The binder covers a surface formed by helices and neighbouring β-strands of a stress-response A/B barrel domain-containing protein from Verrucomicrobiota. The helices present a largely acidic face with hydrophobic side chains nearby, and the strands offer exposed backbone. The binder is a nanobody, numbered sequentially along its chain rather than by an antibody scheme. All structures and outcomes here are computed, and none has been measured in a laboratory.

Target sequence, possibly one domain of the protein: MVHHVVLFKLKPEVTPARIEEMMMNTRMQLLKIPEVLSIKCGKRIDPELPWPFFIAIDFESMDKFEIFREDPIQVKFMEEVIKPNTADSLSLDFEMDPGKDVRFS

Starting nanobody: QVQLVESGGGLVRPGGSLRLSCAASGSIFRRFALGWYRQAPGKQRELVARIRSDGWTFYADSVKGRFTISRDNAKNAVYLQMNSLKPEDTAVYYCNARDEQKPFEQYWGQGTQVTVSS

The predicted pose of the binder on its target:
């Protein structure tokens, strides 16, 4: 299983309301893509720290991730929702160890 | 800036072979994924093959078993070996380099025509 994480630096003009729109569009648009197993996105709790927005998506394999990347929905989403609001991004791909519970107690 | 220049296109009969080459005018960064796209008249551009910096490869179903992508970092080049060509492979083929960590940082070549006909 592949865990795909993208961290974003946003343009200075992006408001909290715009970030909420980006989060809604991320879920509504990308969940339509069959290869997406799960999706999370969110805002940085401390707005003074770098990387105020993230998207995380799980795929069954690297092949499924490549198919996702070329999906017209994803391409349009990146061009219309992400790119106009983004100053920088960092994409990281991880192999997940499914079934392990990370609990602290 | 990185500039990508394709070569090796041309006219070939069905069942023939061609080898496309793409050279960077500067150096290709090690972290770039390299790929070949194609666009037939009246159709959208589609990914044909990609090779990552770690050597992992992807092929479109329509070309699996017939096409092979490779890279030569010493020569700053990426190649597409195309065997068993079909008329449906007729298109302009484009070289692409995309940063594996910064998805909006990418470069395109000018394209090279491949025509498969009798």

At the outset, the binder's CDR2 and nearby framework face the target's helical stretch from M62 to E70. CDR3 reaches the same stretch, the helical residues M78, I82 and K83, and the strand from D88 to S91.

## Variant 1: F58L

Against the target, F58L makes for a far worse binder in the prediction. In CDR2, F58 rests against the target's E66 and I67, whereas the leucine variant cannot be placed reliably. Leucine is also hydrophobic, which suggests that the broad, flat ring matters. F58 stays.

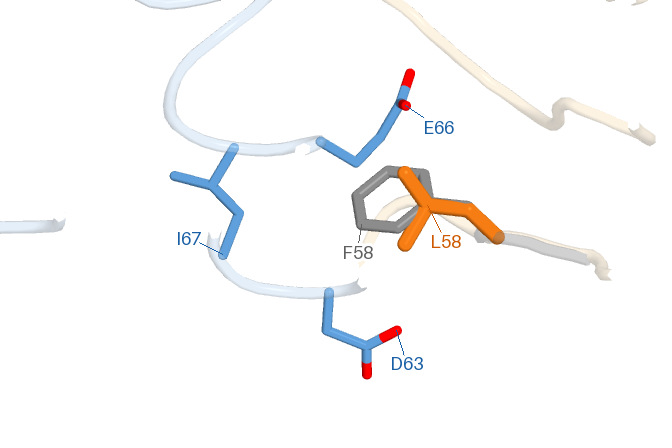
F58L overlaid on the earlier pose near D63, E66 and I67, with the old side chain gray, the new one orange and target residues blue. Dashes in these pictures mark polar contacts in a single prediction; only those that persist from model to model count as bonds in the text.

## Variant 2: W56Y

W56Y is expected to strengthen the complex. The CDR2 tryptophan lies against the target's M62 and D63; tyrosine keeps the M62 contact and hydrogen-bonds to both the side chain and backbone of D63. The smaller ring may fit better, with or without help from those bonds. This becomes the best design so far.

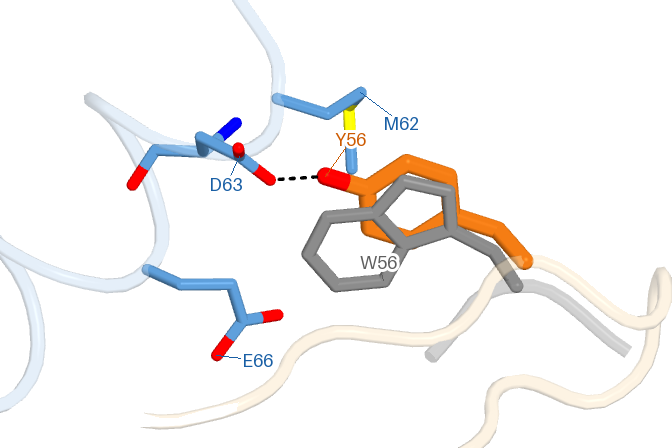
W56Y beside the target's M62, D63 and E66.

## Variant 3: F104Y

With F104Y, the nanobody is likely a poorer binder than the best design so far. Either ring at this CDR3 position contacts the target's M78, I82 and K83, but the binder's neighbouring P103 loses touch with target S89. A hydroxyl may sit awkwardly in this mostly nonpolar patch and shift the loop. F104 is retained.

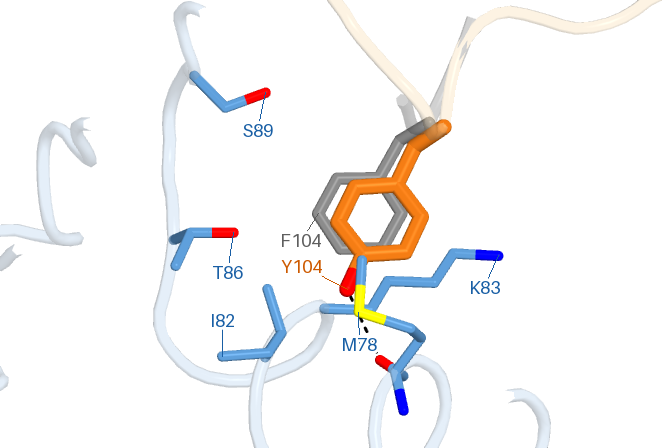
F104Y among the target's M78, I82, K83, T86 and S89.

## Variant 4: F58H and E100Q

Together, F58H and E100Q make for a much worse predicted binder. In the best design so far, F58 covers the target's D63, E66 and I67, while E100 in CDR3 only grazes S91. The variant has no dependable pose and is dropped. The smaller, polar ring at 58 is the likelier cause, though the pair does not establish it.

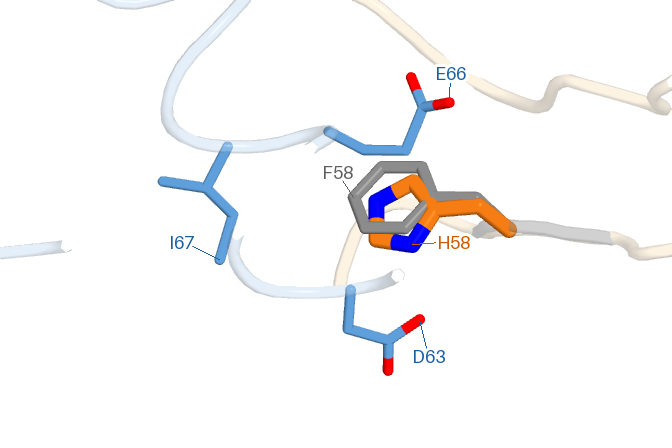
F58H superimposed on the earlier pose, with the target's D63, E66 and I67.

## Variant 5: Y56D and F58I

Y56D with F58I is expected to weaken the complex greatly. Both CDR2 rings that cover the target's M62, D63, E66 and I67 are removed, and no clear binding arrangement emerges. Aspartate would also bring negative charge close to D63. Either replacement could be responsible, and neither is kept.

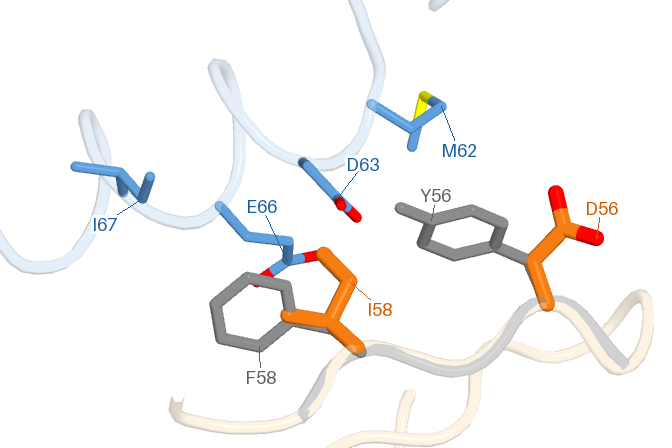
Y56D and F58I laid onto the earlier pose near the target's M62, D63, E66 and I67.

## Variant 6: F58Q and K102Y

Carrying F58Q and K102Y, the nanobody is likely a far poorer binder. Flexible, polar glutamine takes the place of the ring on the target helix, while tyrosine removes the charge behind CDR3's salt bridge to target D88. The pose becomes uncertain, the two effects cannot be separated, and the variant is set aside.

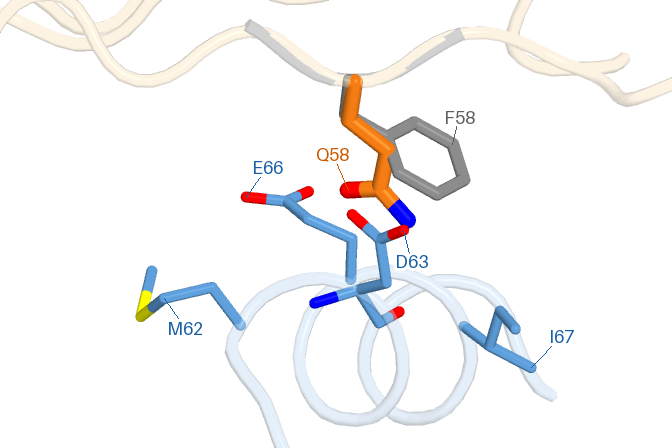
F58Q overlaid on the earlier pose, with the target's M62, D63, E66 and I67.

## Variant 7: R98D and F104Y

R98D and F104Y together make for an essentially unchanged binder in the prediction. In CDR3, R98 sits against the target's like-charged R69, and aspartate turns this into a salt bridge. Y104 touches M78 and K83 but not I82. Elsewhere, the binder's R52 gains a salt bridge to E66 and its R50 loses one to E70. Since F104Y alone is unfavorable, R98D may be compensating for it. Neither is carried forward.

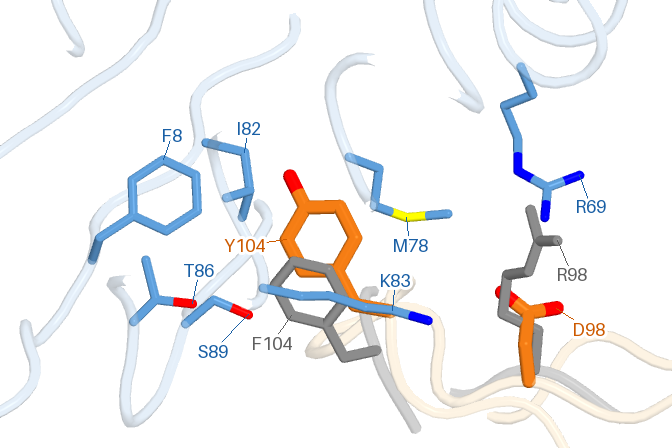
R98D and F104Y with the target's F8, R69, M78, I82, K83, T86 and S89.

## Variant 8: F58R

F58R is expected to weaken the complex severely. Arginine might seem suited to the target's acidic D63 and E66, yet no reliable pose is found once the ring over them and I67 is gone. Complementary charge apparently cannot substitute for phenylalanine's shape, and F58 remains.

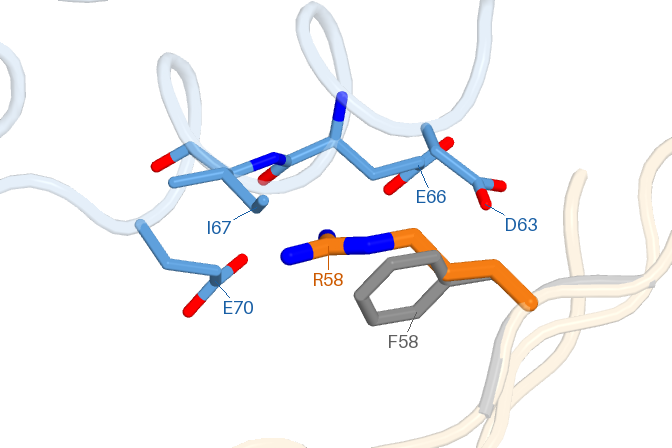
F58R superimposed on the earlier pose near the target's D63, E66, I67 and E70.

## Variant 9: F58L and F104H

The nanobody with F58L and F104H is likely a much poorer binder. It gives up one phenylalanine on the target's D63, E66 and I67 and another on M78, I82 and K83, and its placement is unresolved. F58L alone is already very damaging in the prediction, so little can be learned about histidine at 104. Both are discarded.

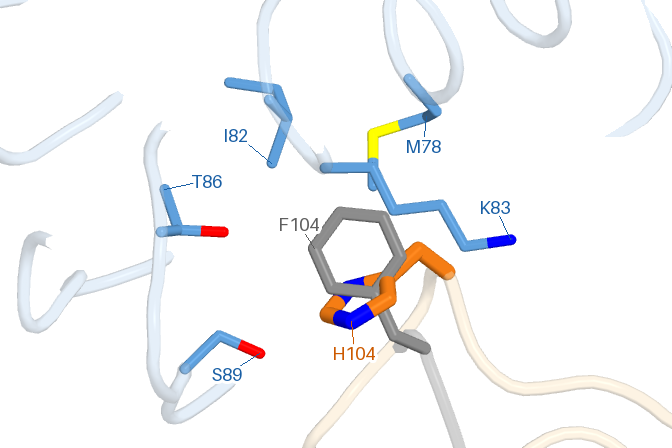
F104H with the target's M78, I82, K83, T86 and S89.

## Variant 10: R52Y

R52Y makes for a far worse modelled binder. This CDR2 arginine leans on the target's M62 and forms a salt bridge with D93, despite lying near R69. With tyrosine, the nanobody finds no convincing position. A long, positive side chain probably suits these acidic surroundings better than a rigid, neutral ring, and R52 is kept.

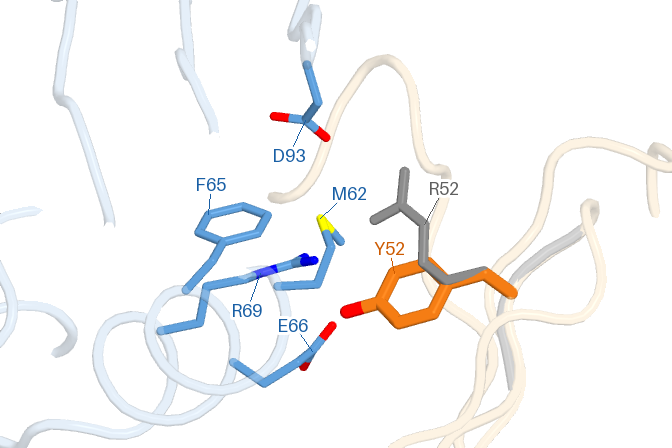
R52Y laid onto the earlier pose among the target's M62, F65, E66, R69 and D93.

## Variant 11: Q101T

Q101T is expected to leave the complex about as strong as before. The shorter threonine loses glutamine's contact with target L90, but the backbone-to-backbone hydrogen bond with S91 persists. That bond needs no particular side chain, which may explain the tolerance at this CDR3 position. The replacement is not adopted.

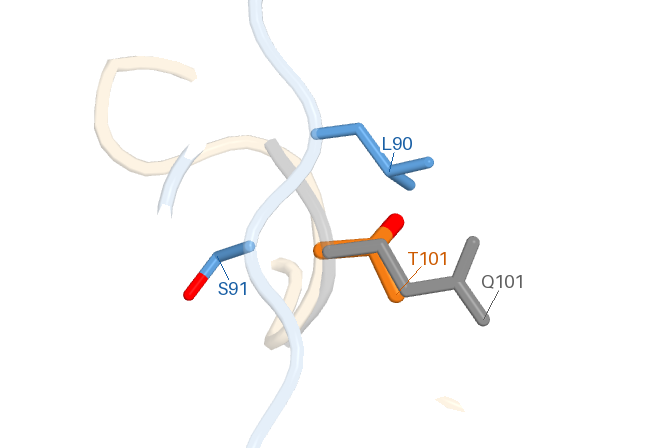
Q101T beside the target's L90 and S91.

## Variant 12: R98Y

With R98Y, the nanobody is likely on par with the best design so far. Tyrosine lies against target R69 and hydrogen-bonds to it, removing the pairing of like charges. Meanwhile, the binder's R52 gains a salt bridge to E66, and its P103 trades M78 and S89 for S91. These changes may cancel, and the variant is not taken forward.

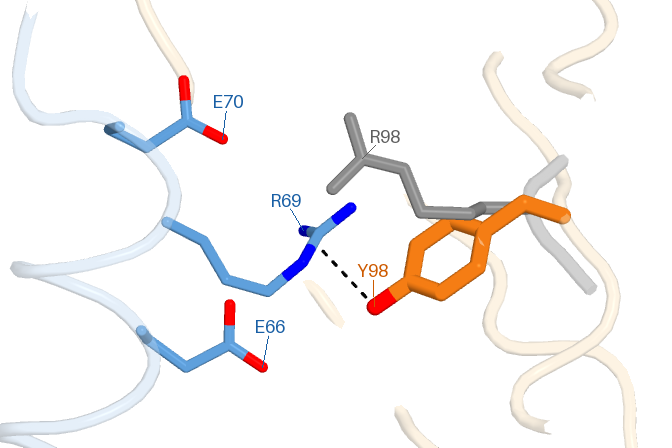
R98Y near the target's E66, R69 and E70.

## Variant 13: D54N and Q101L

D54N and Q101L make for a better predicted binder. Position 54 in CDR2 has no persistent target contact before or after. Leucine at 101 preserves the L90 contact and the backbone bond to S91, while the binder's R52 switches its salt bridge from D93 to E66. Leucine may suit the nonpolar L90, or one less negative charge may help near an acidic surface; neither replacement is isolated. Both enter the best design so far.

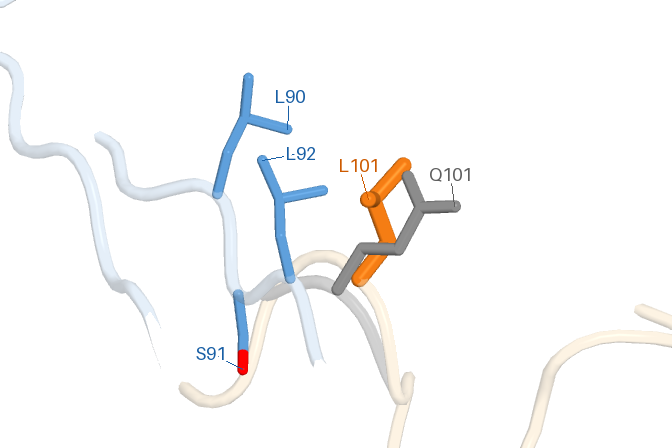
Q101L alongside the target's L90, S91 and L92.

## Variant 14: K102L

K102L is expected to weaken the complex sharply. Lysine forms a salt bridge with target D88, whereas leucine only brushes D88 and S89. The charge pair probably anchors CDR3 on this strand, a role that a nonpolar side chain cannot fill. K102 stays.

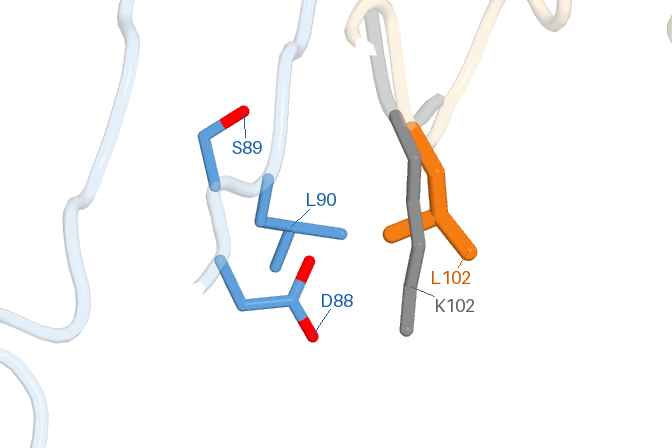
K102L beside the target's D88, S89 and L90.

## Variant 15: R98Y and P103V

With R98Y and P103V, the nanobody is likely a better binder than the best design so far. Y98 again replaces a like-charge encounter with packing and a hydrogen bond to target R69. Where P103 touches S91, valine reaches V6, M78 and S89 and makes a backbone hydrogen bond to S89; the binder's K102 also gains a bond to the S89 backbone.

Unlike proline, valine has a backbone NH to donate. As R98Y alone is neutral in an earlier background, P103V is the probable source of the gain, though it is never tested alone. Both are carried forward.

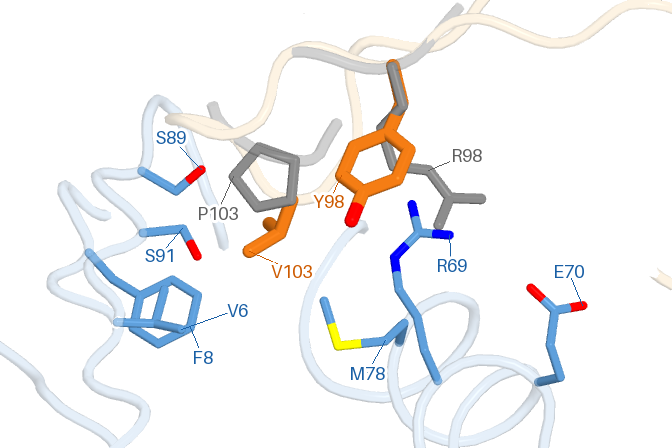
R98Y and P103V with the target's V6, F8, R69, E70, M78, S89 and S91.

## Variant 16: Y56F and L101M

Y56F and L101M make for a roughly unchanged binder in the prediction. F56 lies against the target's M62 and D63 without tyrosine's hydrogen bonds, and M101 keeps the L90 contact and the backbone bond to S91. Unless methionine masks a loss, ring fit matters more at 56 than the hydroxyl does. Neither replacement is retained.

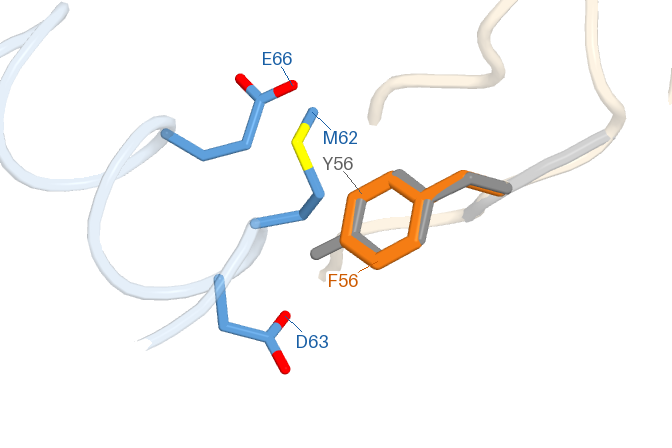
Y56F beside the target's M62, D63 and E66.

## What the target asks of a binder

The best design overall is variant 15, which carries D54N, W56Y, R98Y, Q101L and P103V. It is predicted to bind far better than the starting nanobody, with a confidently modelled interface.

Final sequence: QVQLVESGGGLVRPGGSLRLSCAASGSIFRRFALGWYRQAPGKQRELVARIRSNGYTFYADSVKGRFTISRDNAKNAVYLQMNSLKPEDTAVYYCNAYDELKVFEQYWGQGTQVTVSS

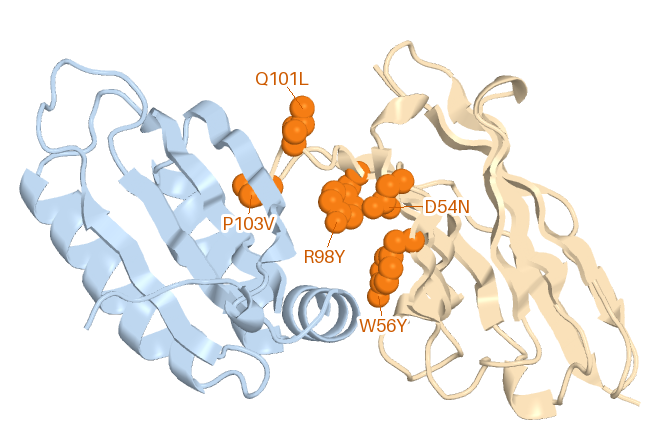
The final complex, with the target pale blue, the binder pale orange and side chains that differ from the start as orange spheres.

On the helical face, the predictions favor phenylalanine at binder position 58 over target D63, E66 and I67, a single aromatic ring at 56 against M62, and arginine at 52 near E66. The binder's Y37, L47 and R50 also engage this face around E70, but their importance is untested. Position 98, opposite R69, tolerates several chemistries.

Along the strand, they favor lysine at binder position 102 for target D88 and backbone hydrogen bonds from 101 and 103 to S91 and S89. Leucine or methionine appears to suit 101, and valine 103. Phenylalanine is preferred at 104, against M78, I82 and K83.

The changes to avoid, according to the predictions, are replacing F58, removing the positive side chains at 52 or 102, and adding a hydroxyl to F104 on its own.